Target, a thioredoxin from an unclassified Chloroflexota bacterium: MRGPIQVTERTFEREVLQPAVPVLVDFWASWCPSCRALAPALDEVSREEADRLKVVKIDVDRDPVLADRYGVDGLPTLILFQHGREVGRVVGALPKHALLAHFGKHLIPVSAA

Starting nanobody: QVQLQESGGGLVQAGGSLRLSCTVSGRTSSIKALGWFRQAAGKGREFVAAMLWGEGSTYHTDSVKGRFTISKDSAKNTMYLQMNSLKPEDTAVYYCAHIPSVRNPAPPSYYVNWGQGTQVTVSS

Computed backbone of the complex, before any changes:
């Protein structure tokens, strides 16, 4: 059972690009109120969808190079990666149901039906 | 490179209003955030307000919240600072500045380009 993990430039390839399951990346900052508002929903999604989705966080103050590389222009920015490629993004805080509605079409069922 | 030019400063009575402009030229497609700083005589540059250029989120230091409003006109590559209810302690040289990445807007050391400044003087 996993909460969101902190990812840096050093760990990005291993934690975001290489996994077989989709990886949802939250670009955030501690000075960003909407990022703080998003955090509980993201924690719930991370726990509840752990078999189908990996959730990670990138602090833009610690890793501005990653934020620049992926064109992060606002906070929070959520980017979904699948097989090492960006497949979707949203800017702004969303409630849990909207996160699942927006990104859920990309999730791989755990039971591999 | 990004170049910045402030305008709109001047002398105003306490309680009055001014609008500062910051016009940005050069490599404007690289703009991630712009900020306003001020420097009173004998003090360092202090953060006033900033805007994330793309999505438009704004941030203000506590002493100006409710009195100053930051906005933009993207077609003119211009950021504005509307200053209302001005107080003598708002007297300073105001600078606009540019960060090429999304990060904490308060530290002046994160900004890579600065304008020349415009003087705002608030008399009692």

The site spans the target's loop residues Trp31, Cys32, Val60, Asp61 and Val72 to Leu75, helical Pro33, Pro64, Val65 and Asp68, and strand residue Val91. Initially, the nanobody's Tyr59, Asn104 and Pro105 lie against the target's Trp31, and its Lys32 forms a salt bridge with the target's Asp73. Numbering is sequential along each chain, not by an antibody scheme.

All structures and outcomes here are computed predictions, not measurements. Each trial changes the parent sequence, the best nanobody so far.

Q: What happens with Tyr59 to Phe in CDR2 and Pro100 to Phe in CDR3?

A: The variant is predicted to bind more weakly. Tyr59 rested on the target's Trp31 and Pro100 grazed its Asp68, but now no reliable pose emerges. Either the lost hydroxyl or the replacement of a loop-stiffening proline could be responsible.

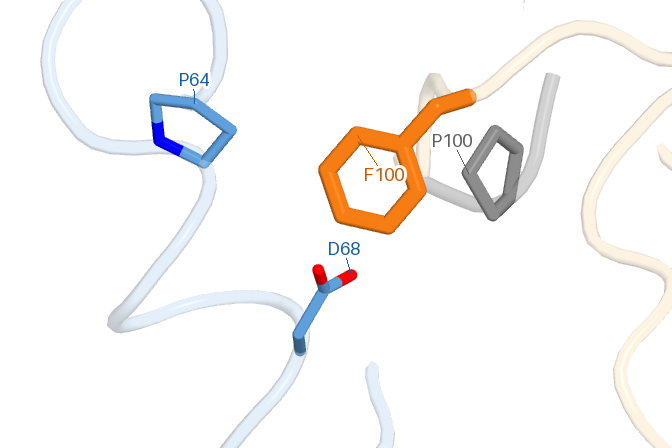
Pro100 to Phe, overlaid on the parent pose near Pro64 and Asp68, with the old side chain gray, the new orange and target residues blue. In every panel, a dashed line is a polar contact in that particular model; the text follows the consensus of the predictions, so the two can differ.

Q: What about Gly54 to Ala in CDR2 with Val102 to Ile in CDR3?

A: The modelled interface improves, and both changes are kept. Ala54 packs against the target's Asp73, which glycine only brushed, while Ile102 retains valine's contacts with Asp73 and Leu75. The nanobody's Leu52 and Glu55 also gain contacts with the target's Gly74 and Val91, respectively. The added carbons may snug the fit, though neither change can be credited alone.

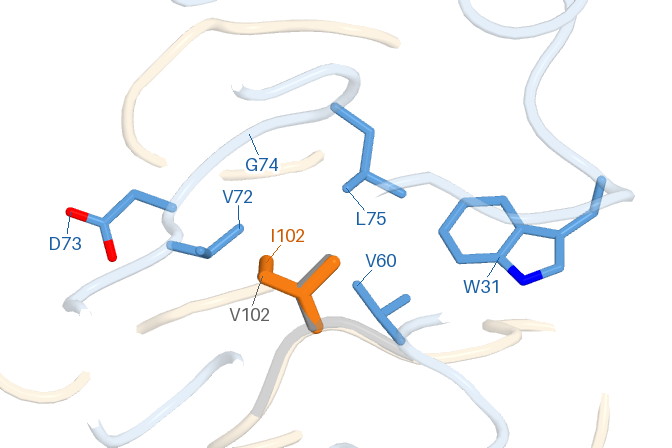
Val102 to Ile, with target residues Trp31, Asp73 and Leu75.

Q: How does Tyr59 to Glu fare with CDR3's Arg103 to Phe?

A: The calculation strongly disfavors the pair and finds no dependable pose. Tyr59 covered the target's Trp31 and Pro33, a nonpolar surface probably ill suited to a carboxylate. Arg103 only skimmed Trp31 and Asp61, but its loss may also matter.

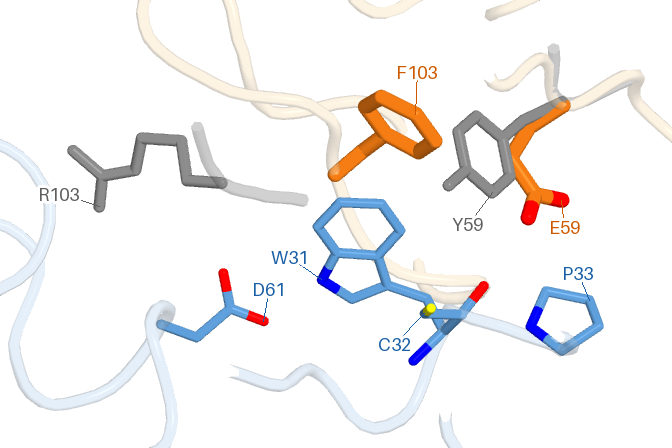
Tyr59 to Glu and Arg103 to Phe, overlaid on the parent pose near target Trp31, Pro33 and Asp61.

Q: What does Ser101 to Leu do in CDR3?

A: It is predicted to bind far more weakly. Serine lightly touched the target's Asp68, and with leucine the complex cannot be placed confidently. So faint a contact does not explain so large a loss.

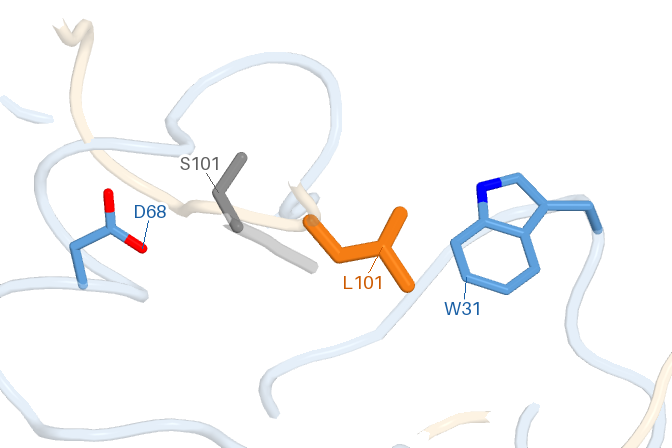
Ser101 to Leu, overlaid on the parent pose near target Trp31 and Asp68.

Q: And Tyr59 to Thr with CDR3's Pro105 to Tyr?

A: The modelled interface deteriorates sharply, leaving no trustworthy pose. Both original residues lay on the target's Trp31. Threonine offers less surface than tyrosine, and replacing proline frees the backbone, so either could unsettle that packing.

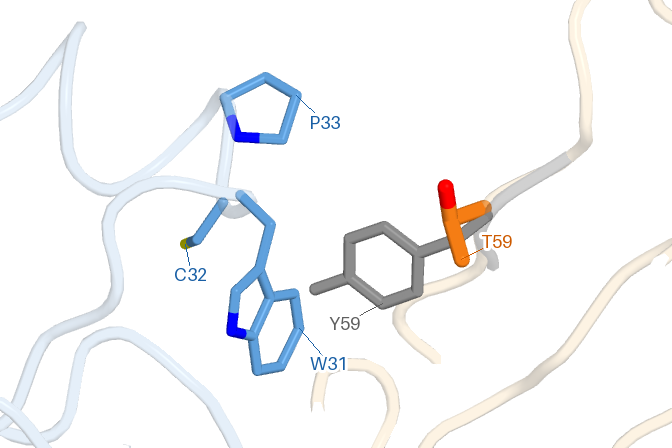
Tyr59 to Thr, overlaid on the parent pose near target Trp31 and Pro33.

Q: What follows from Glu55 to Pro in CDR2?

A: The score is about level, and the parent sequence stays. Proline keeps the contact with the target's Gly74 but loses Val91, and the nanobody's Ala54 stops packing on Asp73. Those contacts, and the glutamate's charge, appear dispensable here.

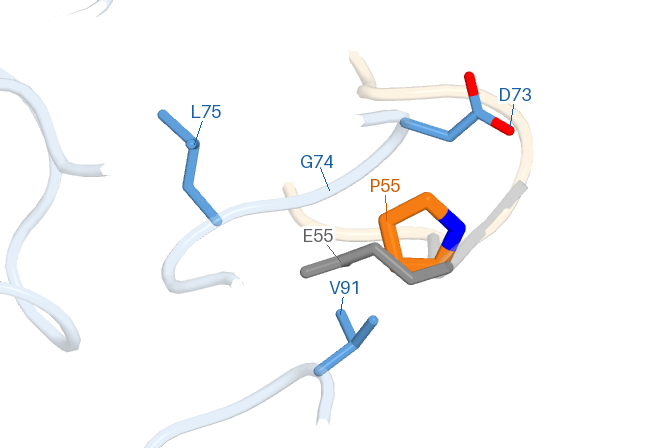
Glu55 to Pro, with target Asp73, Gly74 and Val91.

Q: What is the effect of Asn104 to Tyr in CDR3?

A: This single change is heavily disfavored by the calculation, with no convincing pose. Asparagine both packed on the target's Trp31 and hydrogen-bonded to Asp61 through a backbone contact. A large ring probably cannot fit the same arrangement.

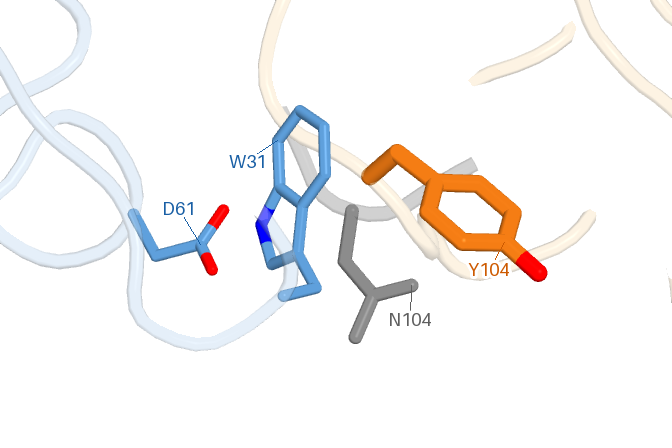
Asn104 to Tyr, overlaid on the parent pose near target Trp31 and Asp61.

Q: How about CDR2's Ser57 to Met with Pro105 to Leu?

A: The variant is far inferior by the score, and its placement is uncertain. Ser57 had no lasting target contact, whereas Pro105 sat on the target's Trp31. That makes the proline's loss the likelier cause, although methionine's bulk could contribute.

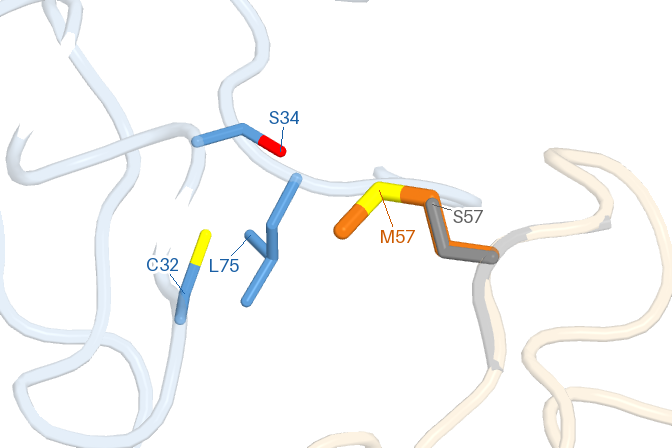
Ser57 to Met, overlaid on the parent pose near target Cys32, Ser34 and Leu75.

Q: What if Arg103 to Ile accompanies Pro105 to Leu?

A: Predicted binding is much weaker, again without a reliable pose. Arginine's light contacts with the target's Trp31 and Asp61 and proline's packing on Trp31 are all at stake. Leucine is also nonpolar, so proline may be supplying shape as well as surface.

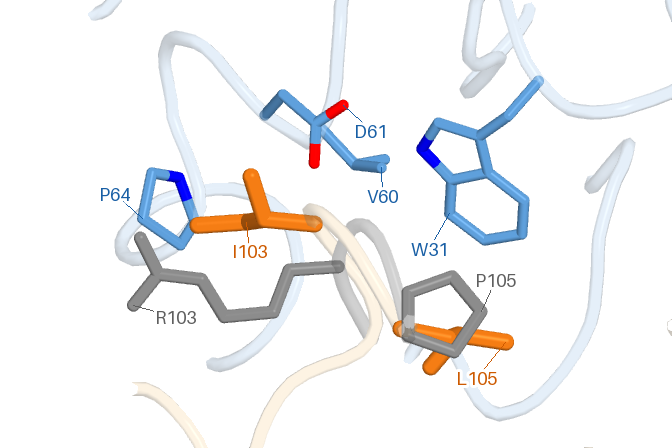
Arg103 to Ile and Pro105 to Leu, overlaid on the parent pose near target Trp31, Asp61 and Pro64.

Q: What comes of Leu52 to Arg and Tyr59 to Trp, both in CDR2?

A: The modelled interface deteriorates badly, and no pose is credible. Leu52 lay against the target's Gly74, and Tyr59 against Trp31 and Pro33. Both replacements are larger and may crowd the site, with arginine also bringing charge to a nonpolar contact.

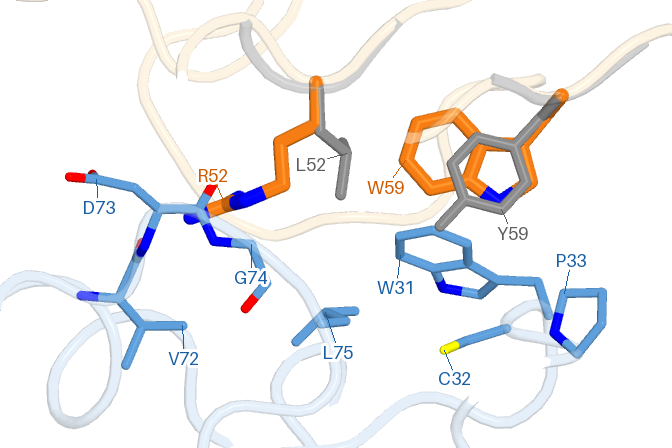
Leu52 to Arg and Tyr59 to Trp, overlaid on the parent pose near target Trp31, Pro33 and Gly74.

Q: What does Ile99 to Gln do in CDR3?

A: It is predicted to bind more tightly and joins the parent sequence. Neither side chain steadily touches the target, but hydrogen bonds appear elsewhere: from the nanobody's Glu55 to the backbone of the target's Leu75, and from Ser101 to the target's Asp68. Glutamine may act indirectly, by adjusting how the loops sit.

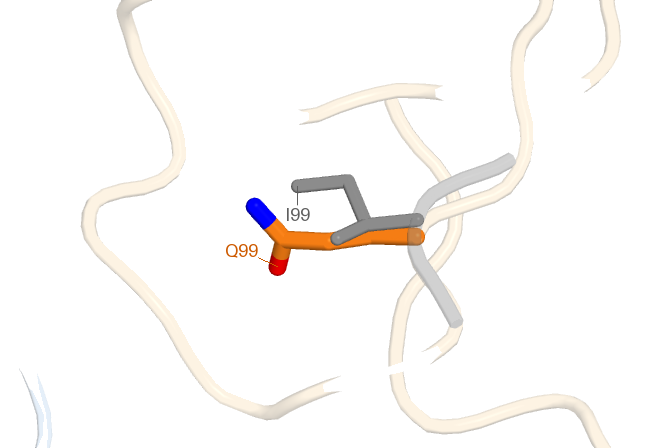
Ile99 to Gln, with no target residue close enough to draw.

Q: How do Ala54 to Ser and Tyr59 to Asn fare together?

A: They are inferior by the score. Ser54 packs on the target's Asp73, which alanine only grazes in this parent, but Asn59 scarcely reaches Trp31 and Pro33. Losing the aromatic ring's coverage plausibly outweighs the new contact.

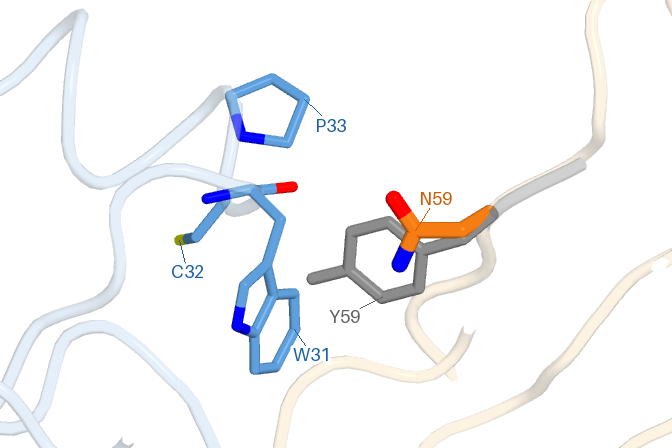
Tyr59 to Asn, with target Trp31, Cys32 and Pro33.

Q: What about Ile102 to Phe with Asn104 to Phe?

A: The calculation disfavors this by a wide margin and settles on no firm pose. Ile102 nestled among the target's Trp31, Asp73 and Leu75, while Asn104 linked Trp31 and Asp61. The rings may be too bulky, consistent with tyrosine's result at 104.

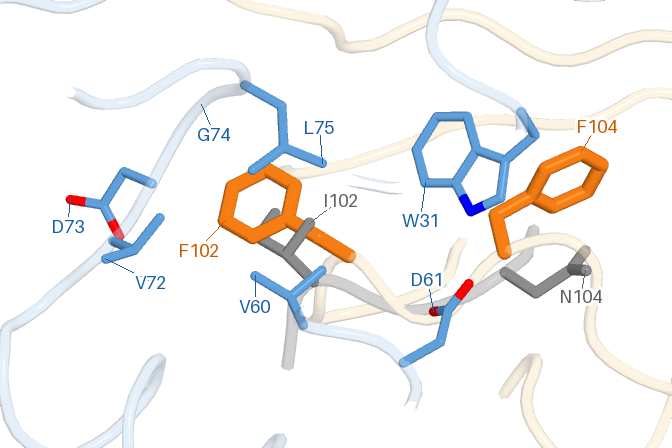
Ile102 to Phe and Asn104 to Phe, with target Trp31, Asp61, Asp73 and Leu75.

Q: What does Ser101 to Leu do with Gln99 in place?

A: Now the modelled interface improves, and leucine is carried forward. It trades serine's hydrogen bond to the target's Asp68 for packing on Pro64 and Asp68. The nanobody's Lys32 gains a salt bridge to Asp68, while Glu55 loses its bond to the target's Leu75. Only Gln99 distinguishes this from the earlier leucine trial, suggesting that it positions the loop to accommodate the larger side chain.

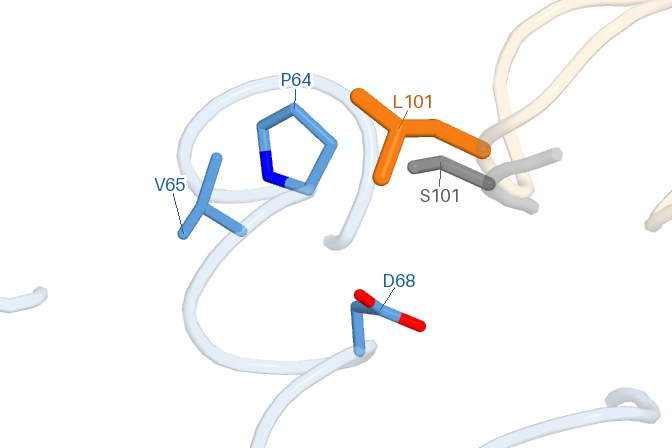
Ser101 to Leu, with target Pro64, Val65 and Asp68.

Q: What happens with Arg103 to Asn and Asn104 to Thr?

A: Binding is predicted to be far weaker, with no assured pose. Arg103 had come to rest on the target's Pro64, and Asn104 still engaged Trp31 and Asp61. Asparagine may be too short at 103, or branched threonine may distort the loop at 104.

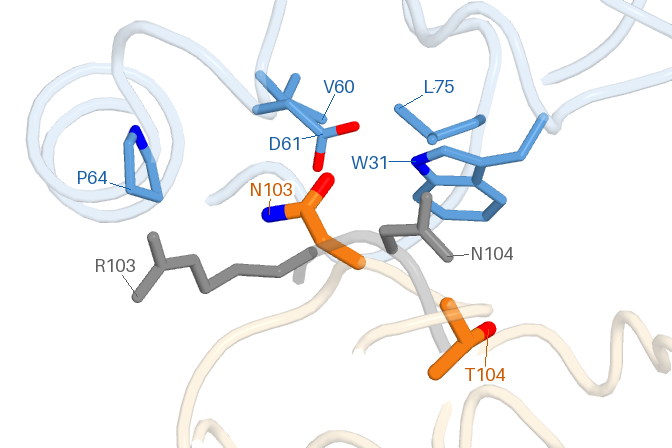
Arg103 to Asn and Asn104 to Thr, overlaid on the parent pose near target Trp31, Asp61 and Pro64.

Q: And Ile102 to Gln with Pro105 to Leu?

A: The pair is greatly inferior by the score and cannot be docked with confidence. A polar amide replaces isoleucine beside the target's Trp31 and Leu75, and the proline on Trp31 goes too. Either could disrupt this nonpolar packing.

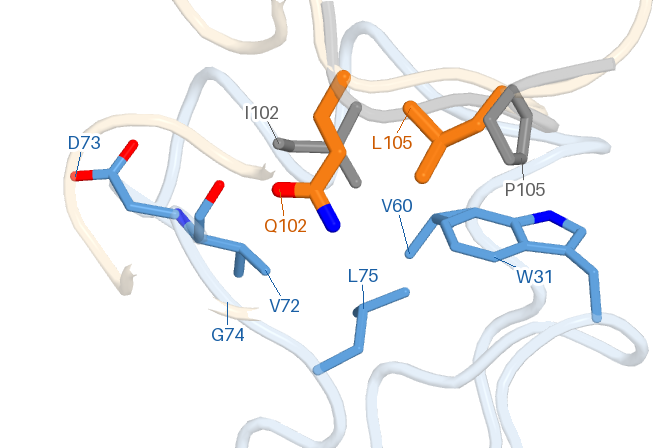
Ile102 to Gln and Pro105 to Leu, overlaid on the parent pose near target Trp31, Asp73 and Leu75.

Q: How does Glu55 to Pro behave in the current parent sequence?

A: Predicted binding is essentially unchanged, so glutamate stays. Proline retains the contact with the target's Gly74, and both it and the nanobody's Ala54 now pack on Asp73. The extra contacts bring no clear benefit.

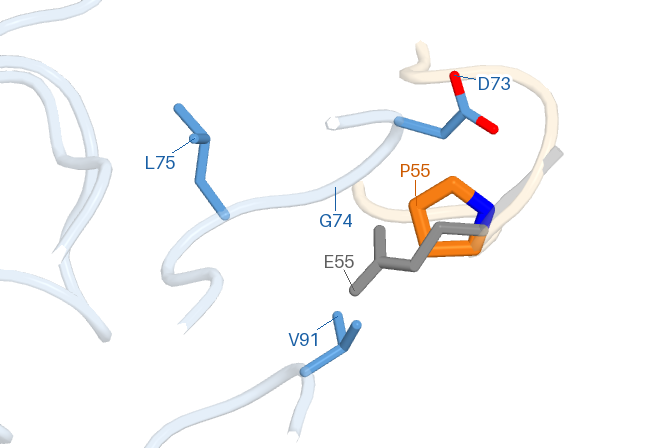
Glu55 to Pro, with target Asp73, Gly74 and Leu75.

Q: What does Tyr59 to Trp do alone?

A: It is disfavored by the calculation. Tryptophan packs on the target's Trp31 just as tyrosine does, so the contacts do not explain the decline. Tyrosine's particular shape or its hydroxyl may suit the spot better.

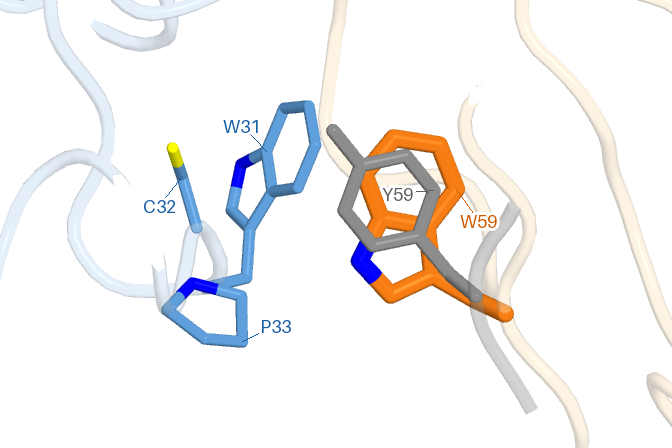
Tyr59 to Trp, with target Trp31, Cys32 and Pro33.

Q: What about the nanobody's Ala33 to Val in CDR1 with Pro107 to Ile in CDR3?

A: The variant is superior by the score, and both changes are kept. Neither position contacts the target steadily, before or after. Elsewhere, Ala54 packs on the target's Asp73 again and Ile102 loses its contact with Leu75. Better support for the loops is possible, but the contacts neither explain the gain nor separate the two changes.

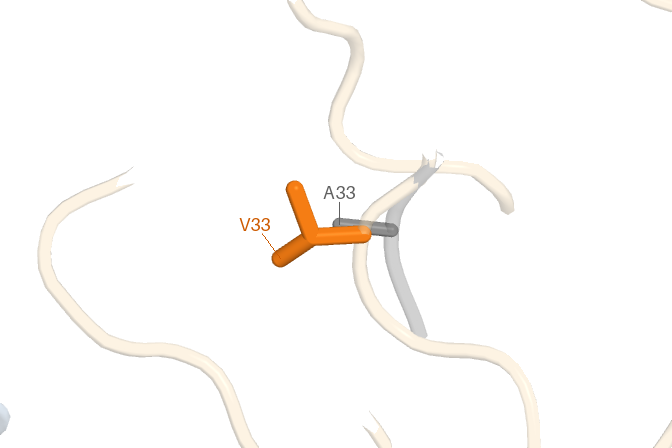
Ala33 to Val, with no target residue close enough to draw.

The best design overall has a confident modelled interface and is predicted to bind far more tightly than the start. It carries Val33, Ala54, Gln99, Leu101, Ile102 and Ile107.

Final nanobody: QVQLQESGGGLVQAGGSLRLSCTVSGRTSSIKVLGWFRQAAGKGREFVAAMLWAEGSTYHTDSVKGRFTISKDSAKNTMYLQMNSLKPEDTAVYYCAHQPLIRNPAIPSYYVNWGQGTQVTVSS

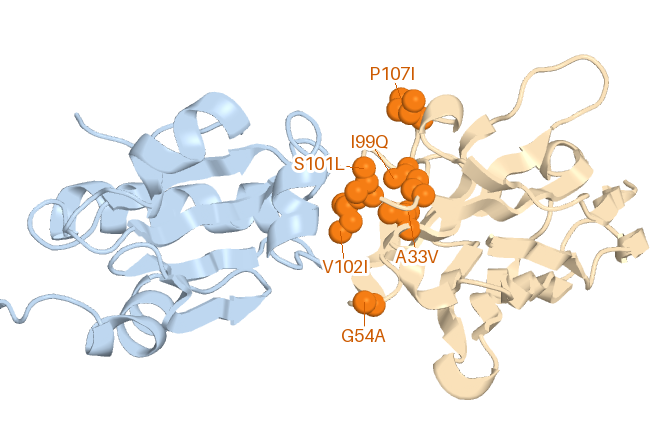
The final complex, with the target pale blue, the nanobody pale orange and side chains that differ from the start as orange spheres.

Q: What does this target want from a binder?

A: The predictions favor surrounding the target's Trp31 with the nanobody's Tyr59, Ile102, Asn104 and Pro105. That means tyrosine's ring at 59, a branched nonpolar side chain at 102, a compact amide at 104, where the hydrogen bond to the target's Asp61 forms, and proline at 105, though that position was never changed alone.

Around this core, they favor a positive Lys32 pairing with the target's Asp68 and Asp73, Leu52 and a small Ala54 against its Asp73–Gly74 loop, and Leu101 and Arg103 against its helix at Pro64. Position 55 tolerates glutamate or proline. Residues without direct contacts matter too, since Leu101 is favored only with Gln99 present.

The calculations argue against an aromatic ring at 104, tryptophan at 59 and, less conclusively, any other replacement tried for Tyr59, Arg103 or Pro105, as well as arginine at 52 and a ring or polar group at 102.